# A nanobody against an MSP domain-containing protein from Flavipsychrobacter stenotrophus

Target sequence: MSNSIPQVKLANVDSAHTTFATILTNPRLTTGLPNCKVTEFTISFTIKDGKTFGPYPTHGNMLTDEQKIVLKNIRNEHVRILVERINIRCDEQDFQPKNIVLDF

Starting nanobody: QVQLVESGGGSAQPGGSLRLSCAVSGSNVRYMTIGWFRQAPGKQRELVARIKLFLDRTNYADSVKGRFTISRDNGWNTVYLQSNSLKPEDSAVYYCNVEKTRPDVDDDEDYWGQGTQVTVSS

This is the structural model for those sequences.
Amino acid sequence: MSNSIPQVKLANVDSAHTTFATILTNPRLTTGLPNCKVTEFTISFTIKDGKTFGPYPTHGNMLTDEQKIVLKNIRNEHVRILVERINIRCDEQDFQPKNIVLDF
Amino acid sequence: QVQLVESGGGSAQPGGSLRLSCAVSGSNVRYMTIGWFRQAPGKQRELVARIKLFLDRTNYADSVKGRFTISRDNGWNTVYLQSNSLKPEDSAVYYCNVEKTRPDVDDDEDYWGQGTQVTVSS
């Protein structure tokens, strides 16, 4: 493990571009490290005309049903997903990793 | 579960108007797409108009653009199809359709009304 804060991924996506189906089949945030768990995050969705849905403060590491329904309702738009205010807990210590930005 | 009540069908003269209504009940109505399909004898059922309530966006078949308007009431319970400048080729059974978004990749839930006849005299 490096000395940096672990990167968090949504749906295990490595690139900035993805699909709604990829997100909906694996709607969780992960660290890739067994001793770290995502405990909270805030997610928002912005479509091309500038309309934003959220922010949705969320406990745990999973998108809620409402967030998935919102995302599915805008799936034919150009969507930017922002995940911010992420907290991870590693062995009883908390860390704030970088925001996640995805497009589809 | 979703319940639908259609109304407003009937007869009209060419150039006339009818207003179809679809009253919808159920949970999470704002995440529904509600629309109208029609089927004339011997033809396949075709989309007429739909409104995605969450985005307040509408889509129309080319054959009805400029003549038909889909709208909703303030309470999100009733969707209307205002059908103006009616032509004999608009004669069909009109069906209300509701698609209710599910929180997964599976197809959305799909509900249909019983249909209401629209007849435009030649």
């Amino acid at each position: 493990m490096s000395n940096s804060i672990p990167q968090v991924k949504l749906a295990n996506v490595d690139s900035a571009h993805t699909t709604f189906a990829t997100i909906l089949t694996n709607p969780r945030l992960t660290t890739g490290l067994p001793n770290c768990k995502v405990t909270e995050f805030t997610i928002s969705f912005t479509i091309k005309d500038g309309k934003t849905f959220g922010p949705y403060p969320t406990h745990g590491n999973m998108l809620t049903d409402e967030q998935k329904i919102v995302l599915k309702n805008i799936r034919n738009e150009h969507v930017r997903i922002l995940v911010e205010r992420i907290n991870i807990r590693c062995d009883e210590q908390d860390f704030q990793p970088k925001n996640i930005v995805l497009d589809f | 579960q979703v319940q639908l009540v259609e109304s407003g069908g009937g007869s009209a003269q060419p150039g006339g108007s009818l207003r179809l209504s679809c009253a919808v009940s159920g949970s999470n109505v704002r995440y529904m797409t509600i629309g109208w399909f029609r089927q004339a004898p011997g033809k396949q059922r075709e989309l007429v108009a739909r409104i995605k309530l969450f985005l307040d966006r509408t889509n129309y078949a080319d054959s009805v653009k400029g003549r038909f308007t889909i709208s909703r009431d303030n309470g999100w319970n009733t969707v209307y199809l205002q059908s103006n400048s009616l032509k004999p080729e608009d004669s069909a059974v009109y069906y209300c359709n509701v698609e209710k978004t599910r929180p997964d990749v599976d197809d959305d839930e799909d509900y249909w009304g019983q249909g209401t006849q629209v007849t435009v005299s030649s």

The target's site centered on a helical stretch containing D65, E66, K68, I69, V70, K72, N73 and I74. Around it lay helical L24 and T25, strand residues I47, K51 and F53, and loop residues D49, R75, N76 and E77. The binder's CDR1 initially met E66, I69 and V70, its CDR2 covered F53 and nearby residues, and its CDR3 ran past K72.

Numbering is sequential along each chain rather than following an antibody scheme. All structures and binding outcomes were computed, not measured. Each trial mutated the baseline, meaning the best binder so far.

## Trial 1: F54L/T101V/R102T/D110N

Putting F54L/T101V/R102T/D110N into the binder raised predicted affinity. In CDR2, L54 kept the phenylalanine's contacts with target F53, V70 and N73, gave up I74, and added a backbone hydrogen bond to K51. In CDR3, V101 stayed against target I69 and K72 but lost threonine's hydrogen bond to N73, whose backbone-mediated bond with binder Y31 was new. T102 retained a backbone bond to target K72, and position 110 remained outside the interface. No single mutation could be credited, and all four entered the baseline.

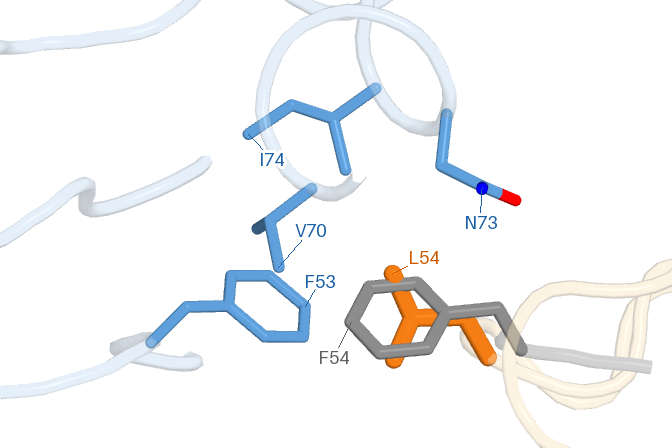
F54L beside target F53, V70, N73 and I74, with the old side chain gray, the new one orange and target residues blue. Throughout, dashed lines are the polar contacts of just the one model drawn; only those that persist from model to model count as bonds in the text.

## Trial 2: L55I/T102K

The L55I/T102K variant was predicted to bind about as well as the baseline. Binder I55 still touched target F53 and E77 but lost I74, while binder K52 gained contact with N73. Position 102 kept its bond to target K72, plausibly because a backbone bond needs no particular side chain. The baseline stood.

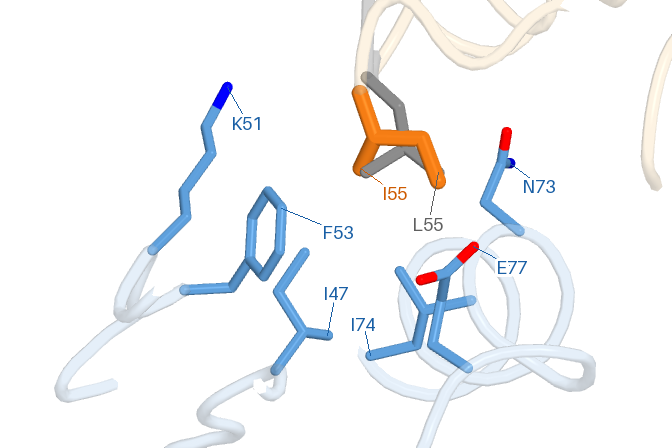
L55I among target I47, K51, F53, N73, I74 and E77.

## Trial 3: T102W/D104Q

Set against the baseline, T102W/D104Q was an equivalent binder in the prediction and was not kept. Both CDR3 positions preserved their backbone bonds to target K72 despite changes in bulk and charge. Binder D107 lost its own backbone bond to that lysine at no evident cost.

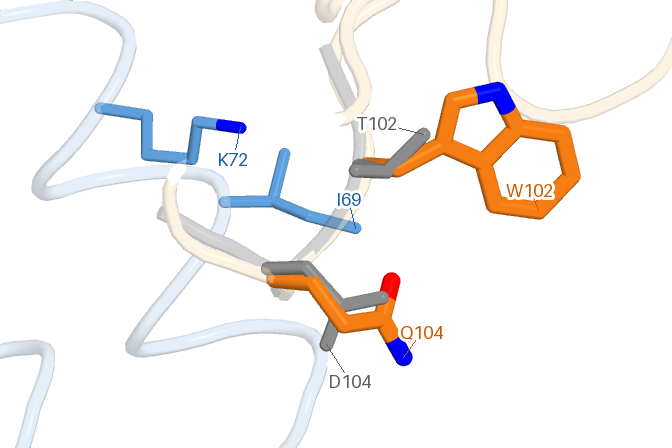
T102W and D104Q near target I69 and K72.

## Trial 4: Y31N/P103R/D104F/D106N

With Y31N/P103R/D104F/D106N, predicted binding worsened sharply. Shrinking binder Y31 to asparagine removed its contacts with target E66 and V70. R103 formed a salt bridge with target D65, but lost proline's contact with I69 and brought positive charge near K68. F104 kept its backbone bond and position 106 stayed marginal. Lost nonpolar contact probably contributed, and the variant was dropped.

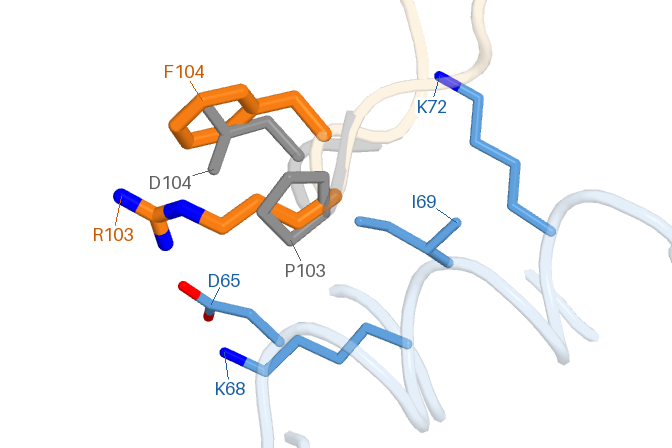
P103R and D104F near target D65, K68, I69 and K72.

## Trial 5: Y31F/L54Q/R57L/D107F

Introducing Y31F/L54Q/R57L/D107F lowered predicted affinity, leaving the baseline unchanged. Binder F31 retained only target I69. Polar Q54 left the patch around target F53 and V70 and hydrogen-bonded to E66 instead, while L57 could not replace arginine's salt bridges with target D49 and E77. F107 kept its backbone bond. Several of these losses could have mattered.

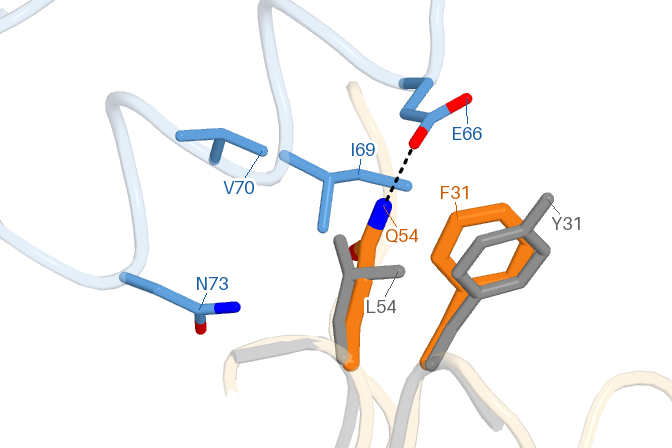
L54Q and Y31F near target E66, I69, V70 and N73, with the old binder laid onto the new pose.

## Trial 6: V101M/D104S

The V101M/D104S variant was expected to bind about as tightly as the baseline and was set aside. Binder M101 traded target I69 for N73 while staying against K72, and S104 preserved the backbone bond to K72. Position 101 apparently had room for a longer nonpolar side chain.

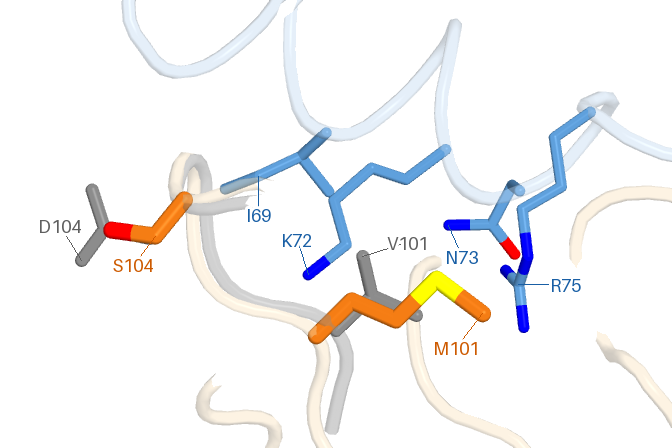
V101M and D104S near target I69, K72, N73 and R75.

## Trial 7: T102N/D107N

Compared with the baseline, T102N/D107N was an equally good predicted binder and was not adopted. Binder N102 kept the backbone bond to target K72, whereas N107 lost steady contact. The backbone bond at 107 again seemed dispensable.

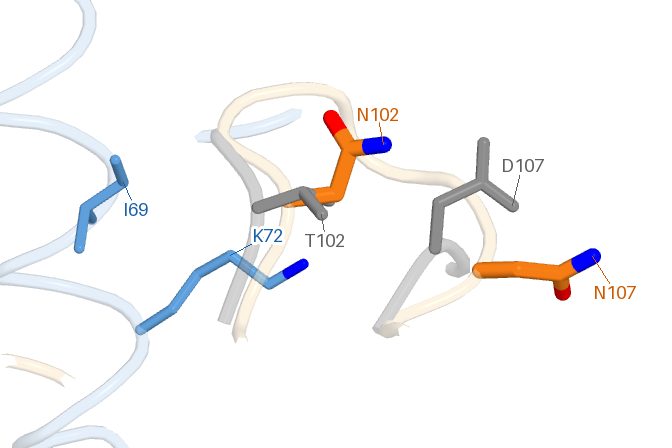
T102N and D107N near target I69 and K72.

## Trial 8: M32Y/L55I/D56N/T102K

For M32Y/L55I/D56N/T102K, predicted binding improved, and this became the baseline. L55I/T102K had been neutral in trial 2, which pointed to M32Y, D56N or the combination. Neither binder position 32 nor 56 made steady target contact, so their effect may have been indirect. Elsewhere, binder D104 and D107 gained salt bridges with target K68 and K72, respectively, matching acidic CDR3 side chains to the helix's lysines.

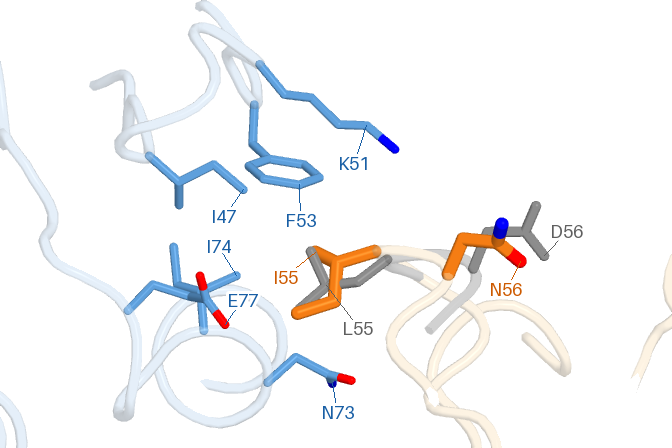
L55I and D56N near target I47, K51, F53, N73, I74 and E77.

## Trial 9: L54H/K102M/D107W/D108Q

When L54H/K102M/D107W/D108Q went into the binder, predicted affinity fell steeply. The variant could not be placed reliably, so its contacts were unknown, and it was discarded. It replaced the leucine facing target F53 and V70 with a more polar ring and removed the aspartates paired with target K72, both plausible costs.

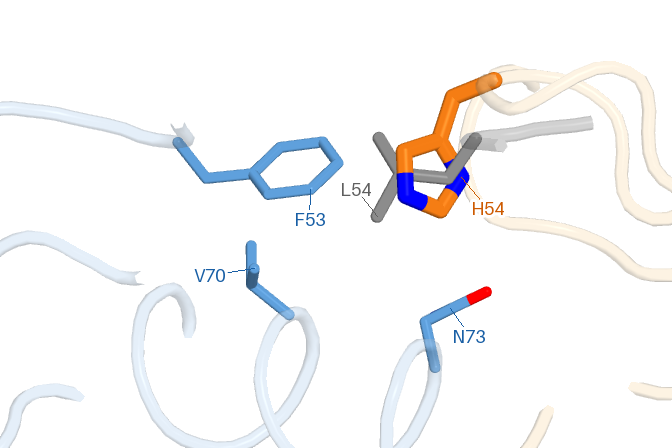
L54H near target F53, V70 and N73, with the variant laid onto the earlier design's pose.

## Trial 10: K52Y/I55R

The K52Y/I55R variant was predicted to bind far less well than the baseline and was dropped. It too lacked a trustworthy modelled complex. Binder K52 had rested against target N73, and I55 against F53 and E77. A bulky ring at 52 or a charge beside target F53 may have fitted poorly.

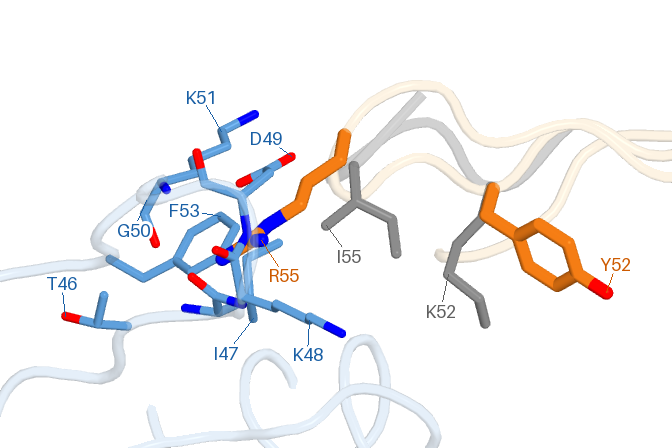
I55R and K52Y near target T46, I47, K48, D49, G50, K51 and F53, with the variant laid onto the earlier design's pose.

## Trial 11: Y31F/V101L

Against the baseline, Y31F/V101L was a comparable binder by prediction and was not retained. Binder F31 lost the hydroxyl's hydrogen bond to target E66, but its ring still touched E66, I69 and V70. L101, like methionine earlier, exchanged target I69 for N73. Here the ring seemed sufficient at 31, and losing binder D107's salt bridge was also tolerated.

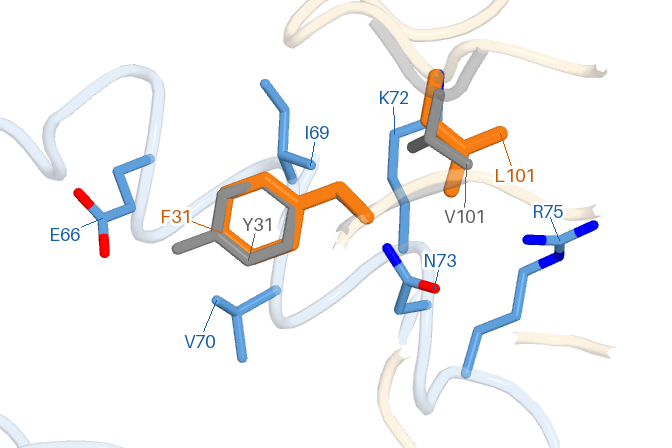
Y31F and V101L near target E66, I69, V70, K72, N73 and R75.

## Trial 12: L54M/R57Y

With L54M/R57Y, computed binding worsened greatly, and the baseline stayed. Binder M54 preserved leucine's contacts, but Y57 only grazed target E77, where arginine had formed a salt bridge. Binder D104 also lost its pairing with target K68. The missing charge at 57 was the likelier cause, consistent with trial 5, although it was never isolated.

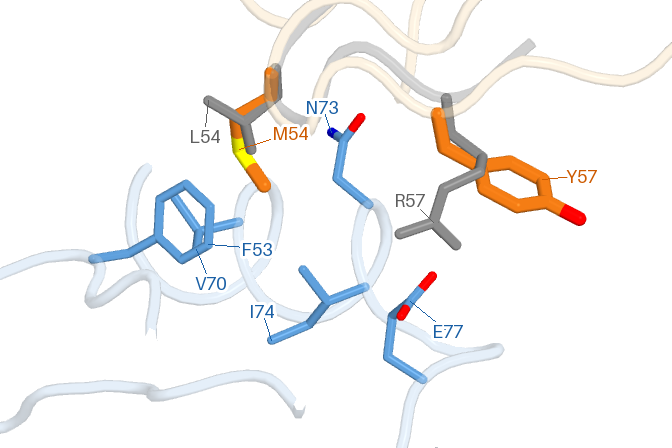
L54M and R57Y near target F53, V70, N73, I74 and E77.

## Trial 13: E99R/K100V

Adding E99R/K100V raised predicted affinity, and both CDR3 mutations were carried forward. Neither original residue had steadily touched the target. V100 still did not, and R99 sat near target R75, a normally unfavorable meeting of like charges. Binder K52 switched from resting against target N73 to hydrogen-bonding with its backbone, but the contacts did not clearly explain the gain.

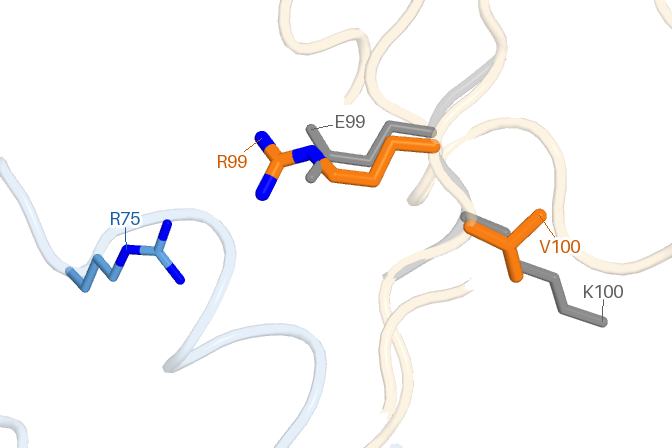
E99R and K100V near target R75.

## Trial 14: Y31F/D107E

The Y31F/D107E variant was expected to bind less tightly than the baseline and was not kept. Binder F31 held its ring contacts but lost hydrogen bonding with target E66 and N73. E107 lost the salt bridge to target K72 despite keeping its charge, and D104 lost the one to K68. Since trial 11 had tolerated some of these losses, their accumulation may have mattered.

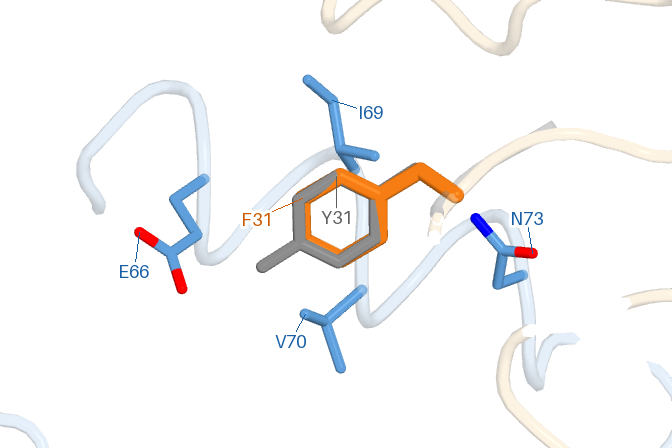
Y31F near target E66, I69, V70 and N73.

## Trial 15: K52H/K102R

Relative to the baseline, K52H/K102R was a much weaker predicted binder and was dropped. Binder H52 lost lysine's hydrogen bond to the backbone of target N73, while R102 kept its bond to K72. Binder R57 and D108 gained salt bridges with target D49 and R75, but D104 lost K68. Because 102 had tolerated varied residues, K52H was the more probable cause.

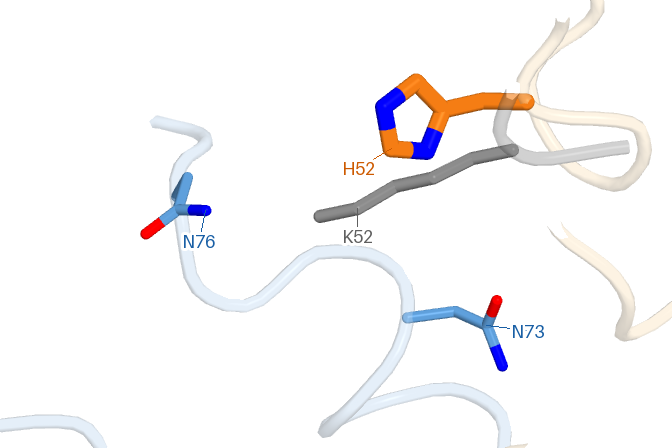
K52H near target N73 and N76.

## Trial 16: Y31W/K102I/P103K/V105H

For Y31W/K102I/P103K/V105H, predicted binding deteriorated severely, and no dependable pose emerged. Tryptophan may have crowded the tyrosine's place beside target I69 and V70. K103 replaced a proline lying against target K68 with positive charge, as in trial 4, and H105 replaced the valine touching target L24. These effects could not be separated, and the baseline remained.

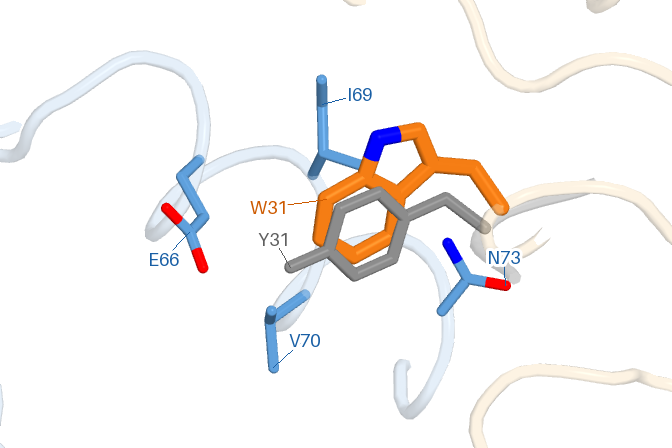
Y31W near target E66, I69, V70 and N73.

## Trial 17: R99Y/V101A/D104N/V105E

Putting R99Y/V101A/D104N/V105E into the binder lowered predicted affinity, so it was not adopted. Y99 removed the like-charge pairing but made little contact. The smaller A101 lost target I69, and N104 lost its bonds to target K68 and K72. E105 traded target L24 for a salt bridge with R75, which apparently did not compensate.

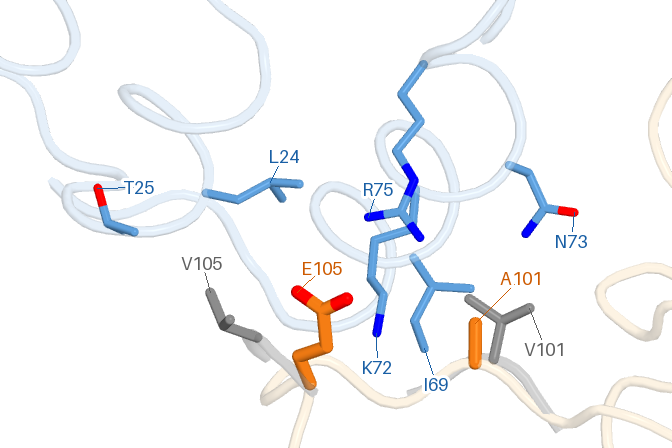
V101A and V105E near target L24, T25, I69, K72, N73 and R75.

## The final design

The best design came from trial 13 and carried M32Y/F54L/L55I/D56N/E99R/K100V/T101V/R102K/D110N relative to the start. It was predicted to bind far better than the starting nanobody, with a confidently modelled interface.

Final sequence: QVQLVESGGGSAQPGGSLRLSCAVSGSNVRYYTIGWFRQAPGKQRELVARIKLLINRTNYADSVKGRFTISRDNGWNTVYLQSNSLKPEDSAVYYCNVRVVKPDVDDDENYWGQGTQVTVSS

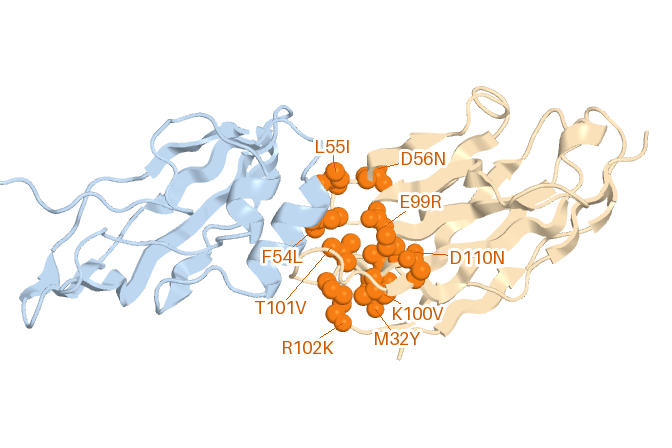
The whole final complex, with the target pale blue, the binder pale orange and side chains that differ from the start as orange spheres.

## What this target wants from a binder

The predictions favored nonpolar cover over target F53, I69 and V70, edged with complementary charges. In the binder's CDR1, that meant tyrosine at 31, with phenylalanine only sometimes tolerated, beside R30 paired with target E66. In CDR2, it meant leucine at 54, leucine or isoleucine at 55, K52 reaching target N73, and R57 facing target E77.

In CDR3, they favored valine, leucine or methionine at 101, proline at 103, and valine at 105 against target L24. Aspartates at 104, 107 and 108 complemented target K68 and K72, although 104 and 107 accepted neutral residues before their salt bridges formed. Position 102 bound through its backbone and took many side chains.

Variants with rings at 52, polar residues at 54, uncharged residues at 57 or positive charge at 103 all fared worse in the predictions. These changes always came with other mutations, so they are best treated as cautions rather than proven rules.